Engineer: A lone histidine marks one end of this site on a Bacillus acetyltransferase, and an 83-residue minibinder lies along it.

The target is MFFQDRGGIQLGDNCMIGMNVTIATLNHGLTLETRNTTYAFPVTIGENVWIGSSATILPGVTIGNNSVIAAGAVVTKDVPANIVVAGVPTKVVKVIHSN

The starting binder is SPGPPPLVFVLGKNAKFPGPVTIIYSSKMSLAEIERAAERVRIRLPDGKTLSYADLDVEIEKKGDNWVLRINMDESSLRSASQ

How do they meet?

Analyst: Every structure and outcome here is a computed prediction, with no binding measured. The binder's first strand pairs with the target's Ile9 to Leu11, a loop follows the target's Asp13 to Met19, and a second strand leads toward that histidine, His28.

Engineer: The first step changes the binder's Lys13 to Thr. The lysine rests against the target's Asp13 and makes backbone hydrogen bonds with it and Asn14. What happens?

Analyst: The modelled interface deteriorates, so the start remains the working design. No reliable placement emerges. Threonine may lack the length and positive charge that suit a neighbouring aspartate.

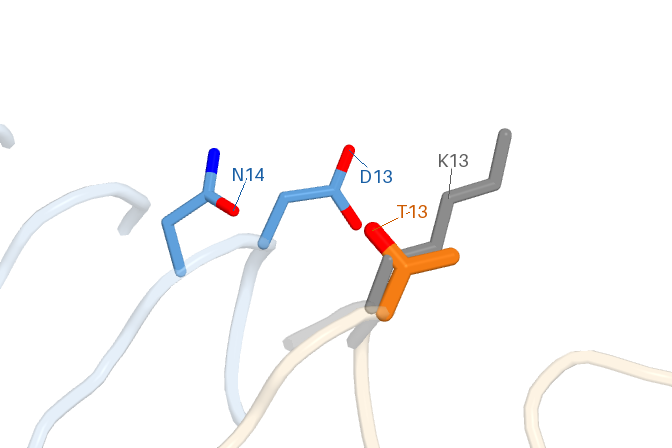
Lys13 to Thr beside the target's Asp13 and Asn14, with the old side chain gray, the new one orange and target residues blue. In every panel, a dashed line is a polar contact in that particular model; a bond that most other predictions lack is treated as absent in the text.

Engineer: What about Val10 to Thr with Ser26 to Pro? The valine lies on the target's Gln10 and pairs with the backbone of Ile9 and Leu11, while the serine hydrogen-bonds to His28.

Analyst: This scores above the start and becomes the working design. Thr10 keeps the valine's contacts, Pro26 touches His28 without the hydrogen bond, and the binder's Arg44 gains a salt bridge to the target's Asp5. Threonine may suit the polar glutamine, and proline may stiffen the loop, but their effects can't be separated.

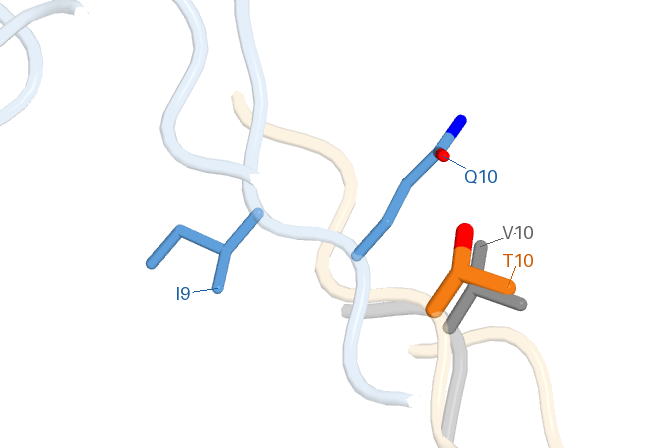
Val10 to Thr, with the target's Ile9 and Gln10.

Engineer: Next come Ser1 to Trp and Gly12 to Asn. The serine has no lasting target contact, and the glycine forms a backbone hydrogen bond with the target's Leu11.

Analyst: The modelled interface deteriorates sharply, leaving the binder's position uncertain, and both are dropped. I suspect the turn out of the strand needs glycine's small size or flexibility, though the tryptophan could contribute.

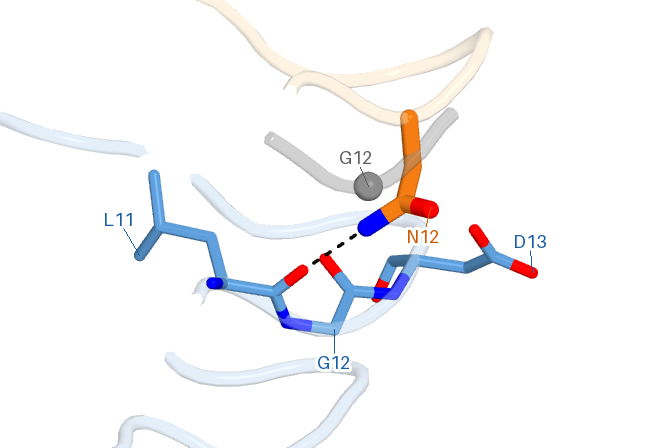
Gly12 to Asn near the target's Leu11, Gly12 and Asp13.

Engineer: And Lys13 to Asp with Arg44 to Lys? Lys13 sits against the target's Asp13 and Asn14, and Arg44 bridges to its Asp5.

Analyst: That pair scores far below the working design and is discarded. There is no dependable arrangement to inspect. Facing aspartates would plausibly repel, which fits a preference for lysine at 13, but the other change may matter too.

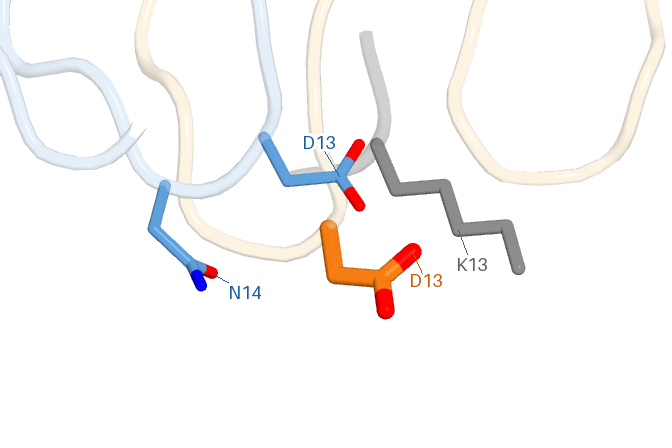
Lys13 to Asp, with the target's Asp13 and Asn14.

Engineer: The binder's Pro18 rests on the target's Gly18 and Met19. How does Pro18 to Ala fare?

Analyst: The modelled interface improves, and the change is kept. Alanine retains those contacts and adds a backbone hydrogen bond to the target's Ile17, probably because it has the amide hydrogen that proline lacks. The Arg44 salt bridge disappears, so it seems dispensable.

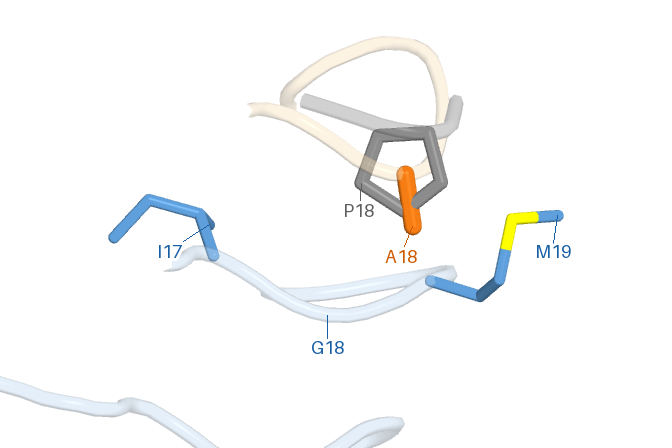
Pro18 to Ala alongside the target's Ile17, Gly18 and Met19.

Engineer: Now take Phe9 to Tyr and Tyr25 to Phe. Phe9 touches the target's Ile9 and Leu11, and Tyr25 its Leu26.

Analyst: Together they score below the working design, which stays. Tyr9 keeps Ile9 but trades Leu11 for Gly8, while Phe25 still meets Leu26. The binder's Leu7 and Leu11 gain contacts, but its Pro4 and Pro5 leave the target's Leu26, and Pro5 also leaves Ala40. A hydroxyl at 9 may fit poorly among nonpolar neighbours, though neither change is isolated.

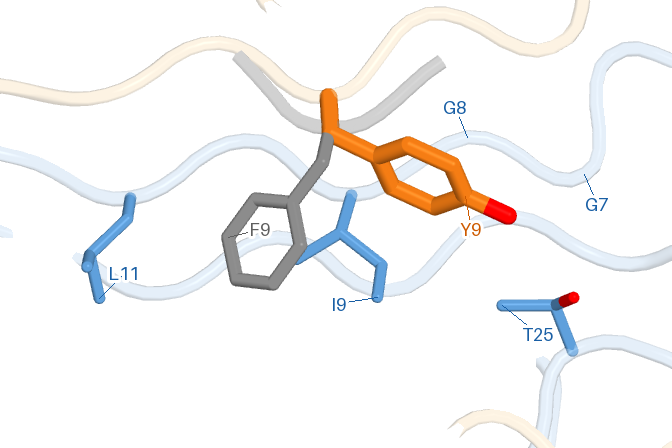
Phe9 to Tyr near the target's Gly8, Ile9 and Leu11.

Engineer: What follows from Leu7 to Val with Phe17 to Asp? The leucine lies against the target's Ile9, and the phenylalanine covers its Leu11 and Ile17.

Analyst: A large deterioration in the modelled interface, so neither stays. The binder has no trustworthy placement. Putting a charge against that hydrophobic patch is the likelier cause, although valine also shortens the reach at 7.

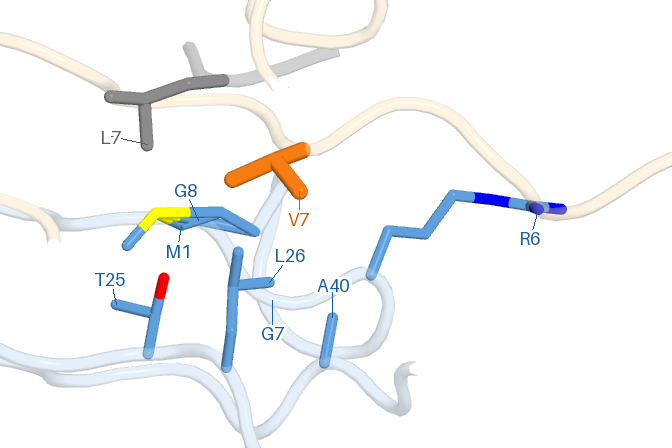
Leu7 to Val, with target residues including Gly7, Gly8, Leu26 and Ala40.

Engineer: Consider Ile23 to Val, where the isoleucine only grazes the target's Ile9 and Ile23.

Analyst: It scores level with the working design and isn't adopted. Valine grazes the same residues, and the binder's Phe9 slips off the target's Leu11. The missing methyl group apparently contributes little.

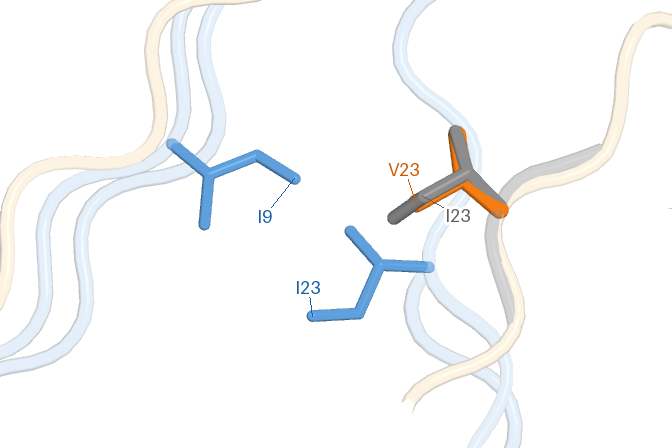
Ile23 to Val, facing the target's Ile9 and Ile23.

Engineer: How about Ala15 to Val and Tyr25 to Met? The alanine just brushes the target's Leu11 and Cys15, and the tyrosine leans on its Leu26.

Analyst: The modelled interface improves, and both enter the working design. Val15 settles against Cys15, while Met25 hardly reaches Leu26. The binder's Leu11 now meets the target's Leu11, and its Val21 and Ile23 meet the target's Ile23, although Pro4 loses Leu26 and Phe9 loses Leu11. Valine may fill spare room, but the gain belongs to the pair.

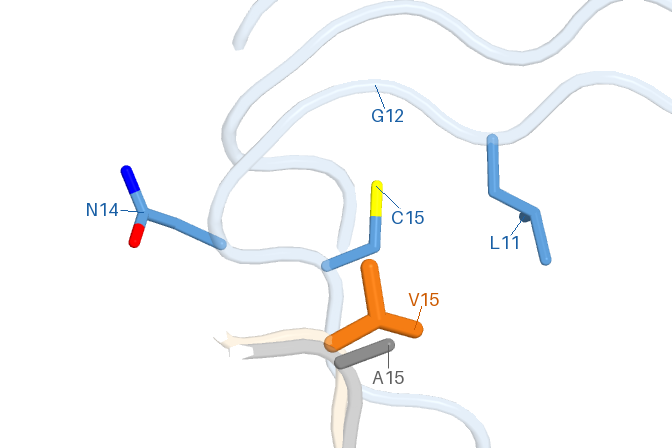
Ala15 to Val, with the target's Leu11, Gly12, Asn14 and Cys15.

Engineer: Then there is Leu11 to Phe with Phe17 to Leu. Both original side chains touch the target's Leu11, and Phe17 also touches Ile17.

Analyst: The swap scores far below the working design and is set aside. Phe11 keeps Leu11, but Leu17 reaches only Ile17. Met25 gains Leu26, while the binder's Leu7, Val15 and Val21 lose their packing. Since the swap preserves overall greasiness, the shape at each position probably matters.

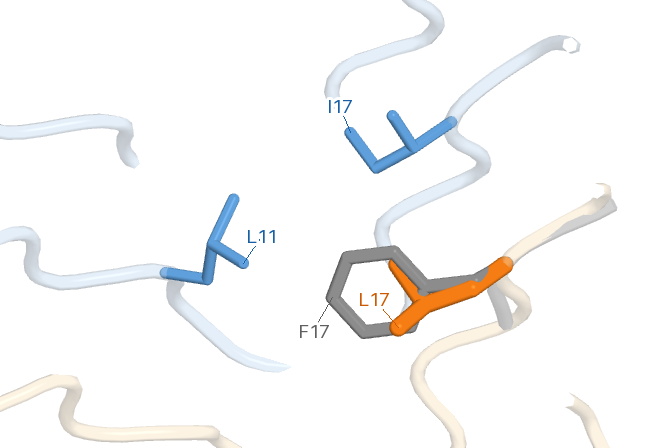
Phe17 to Leu beside the target's Leu11 and Ile17.

Engineer: What of Pro6 to Gly with Phe9 to Tyr? The proline skims the target's Arg6, and Phe9 sits on its Ile9.

Analyst: Here the modelled interface deteriorates greatly, and both are left behind. Gly6 skims Gln4 and Tyr9 stays on Ile9, but farther away the binder's Val21 and Thr22 lose packing, and Thr22 loses its backbone bond to the target's Ile23. The local contacts don't explain that. Tyr9 appears in both this decline and an earlier one, though never alone.

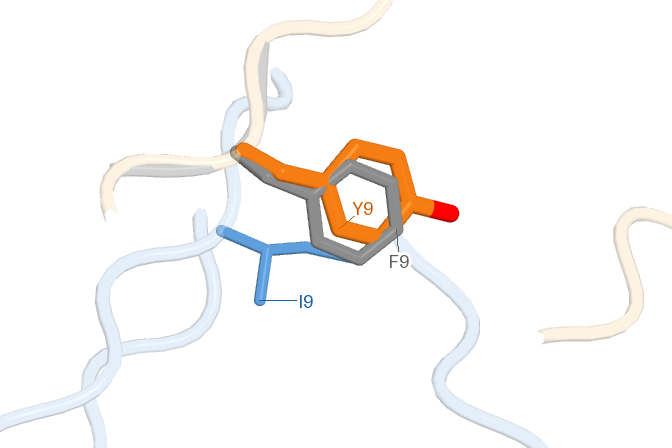
Phe9 to Tyr, with the target's Ile9.

Engineer: In the second strand we have Thr22 to Ile and Ile24 to Pro. Both old residues touch the target's Thr22, and the binder's Thr22 pairs with the backbone of Val21 and Ile23.

Analyst: This version scores above the working design and replaces it. Those contacts survive, Ile22 adds the target's Asn20, and Pro24 adds Ala24. The binder's Pro4 regains Leu26, while its Lys28 loses a hydrogen bond to Asn36. Broader coverage may explain the gain, with neither change singled out.

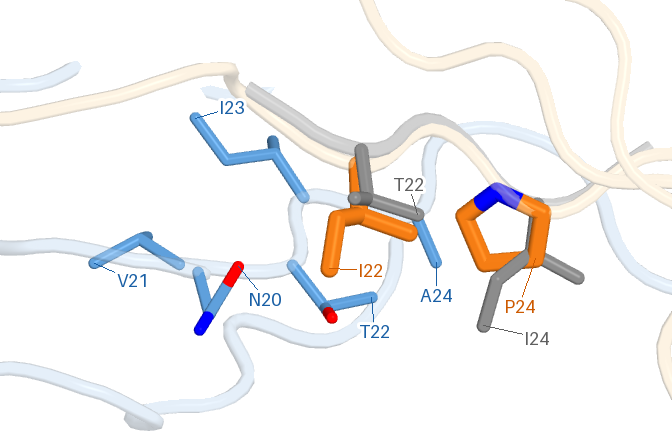
Thr22 to Ile and Ile24 to Pro along the target's Asn20 through Ala24.

Engineer: And Val21 to Ile with Glu75 to Asp? The valine touches the target's Ile23, while the glutamate, in a helix, has no regular target partner.

Analyst: The modelled interface holds about even, so the working design stands. Ile21 adds the target's Val21, but the binder's Pro5 loses Leu26, perhaps offsetting it. Asp75 makes no lasting contact either.

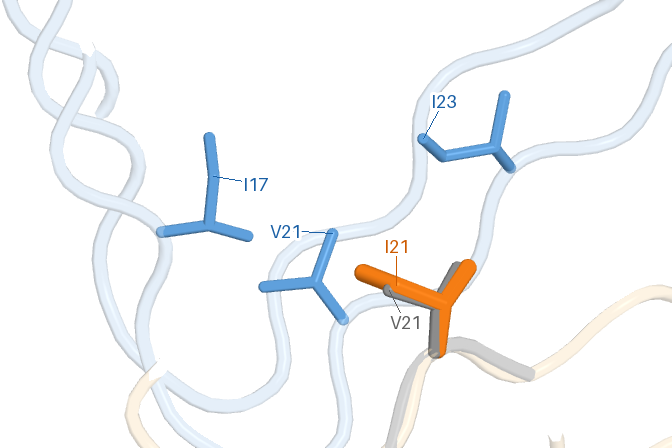
Val21 to Ile near the target's Ile17, Val21 and Ile23.

Engineer: Suppose Val21 to Ile comes with Ser52 to Thr. Val21 still rests on the target's Ile23, and the serine makes no persistent contact.

Analyst: It scores about the same and isn't carried forward. Ile21 makes the same trade, and Thr52 finds no steady partner, suggesting that 21 tolerates extra bulk without profiting.

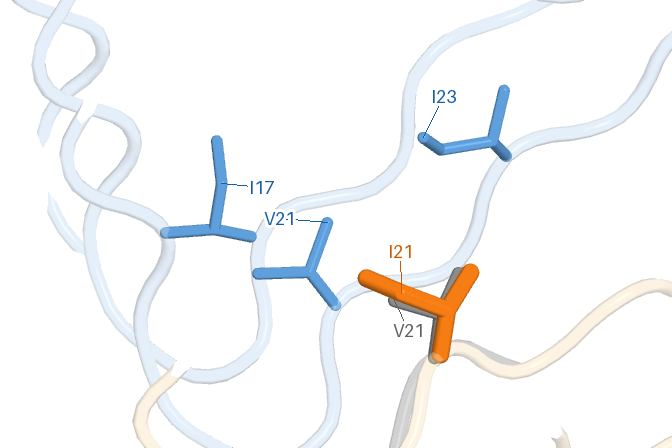
Val21 to Ile, with the target's Ile17, Val21 and Ile23.

Engineer: The binder's Lys16 forms backbone hydrogen bonds with the target's Cys15 and Ile17. What does Lys16 to Arg do?

Analyst: The modelled interface is essentially unchanged, and lysine stays. Arginine makes the same bonds, presumably because they don't involve the side chain.

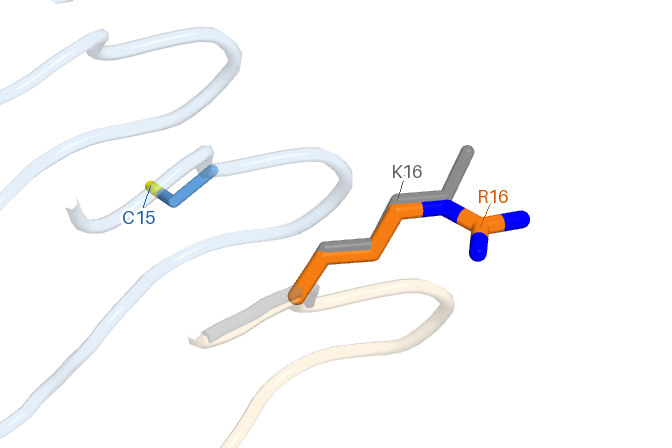
Lys16 to Arg beside the target's Cys15.

Engineer: What if Lys16 to Arg joins Ile23 to Val? Lys16 has those backbone bonds, and Ile23 now presses on the target's Ile23.

Analyst: The pair scores on a par with the working design, which is retained. Arg16 preserves the bonds, while Val23 only brushes the target's Ile9 and Ile23. Close packing there seems optional.

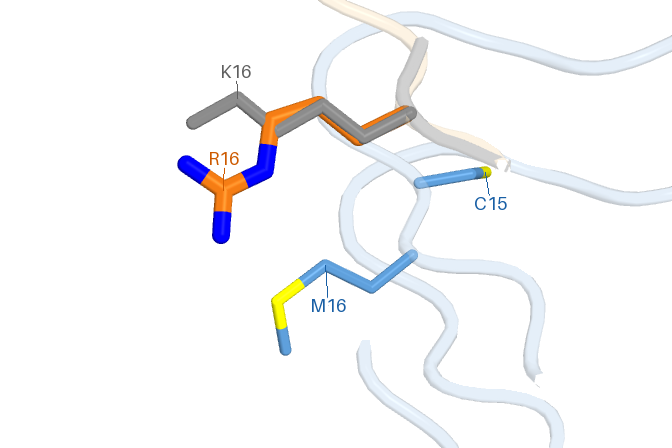
Lys16 to Arg, with the target's Cys15 and Met16.

Engineer: And Lys16 to Arg with Val21 to Ile, starting from the same backbone bonds at 16 and Val21's contact with the target's Ile23?

Analyst: The modelled interface neither improves nor deteriorates appreciably, so neither is kept. Arg16 holds its bonds, Ile21 adds the target's Val21, and Pro5 again leaves Leu26. These conservative changes appear no more useful together.

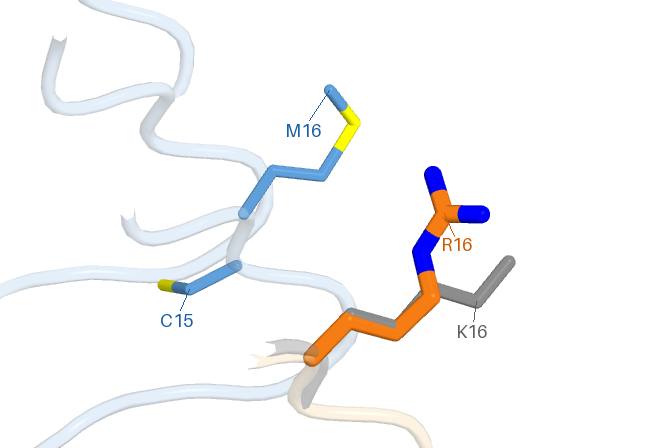
Lys16 to Arg near the target's Cys15 and Met16.

Engineer: Which design comes out best overall?

Analyst: The one carrying Val10 to Thr, Ala15 to Val, Pro18 to Ala, Thr22 to Ile, Ile24 to Pro, Tyr25 to Met and Ser26 to Pro. It scores far above the start, with a confidently predicted interface.

Its sequence is SPGPPPLVFTLGKNVKFAGPVIIPMPSKMSLAEIERAAERVRIRLPDGKTLSYADLDVEIEKKGDNWVLRINMDESSLRSASQ

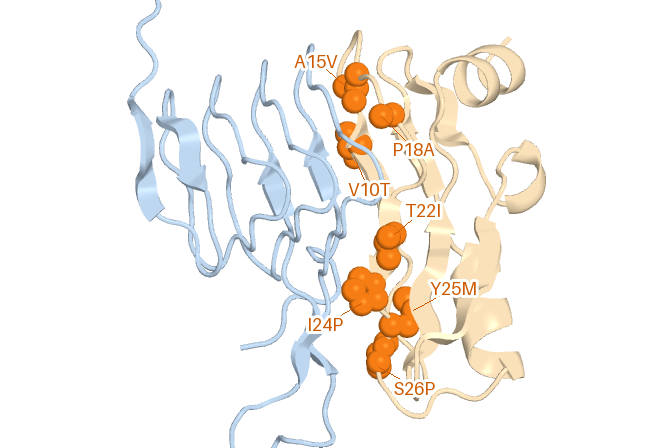
The final complex, with the target pale blue, the binder pale orange and side chains that differ from the start shown as orange spheres.

Engineer: So what does this target want from a binder?

Analyst: The predictions favor extended backbone pairing, from binder positions 8, 10, 12, 13, 16, 18 and 22 to the target's stretch from Ile9 to Ile23. The clearest single preferences are lysine at 13, beside the target's Asp13, and alanine over proline at 18, freeing an amide for Ile17.

They also favor fitted nonpolar side chains: the binder's Leu7 and Phe9 on the target's Ile9, Leu11 and Phe17 on its Leu11, and Val15 on its Cys15. Ile22 and Pro24 cover the target's Thr22, while Pro4, Pro5 and Pro26 end up on its Leu26. Positions 21 and 23 accept valine or isoleucine, and 16 accepts lysine or arginine.

The predictions argue against threonine at 13. Less certainly, because these came in pairs, they argue against aspartate at 13 or 17, tyrosine at 9, replacing Gly12, and exchanging the side chains at 11 and 17.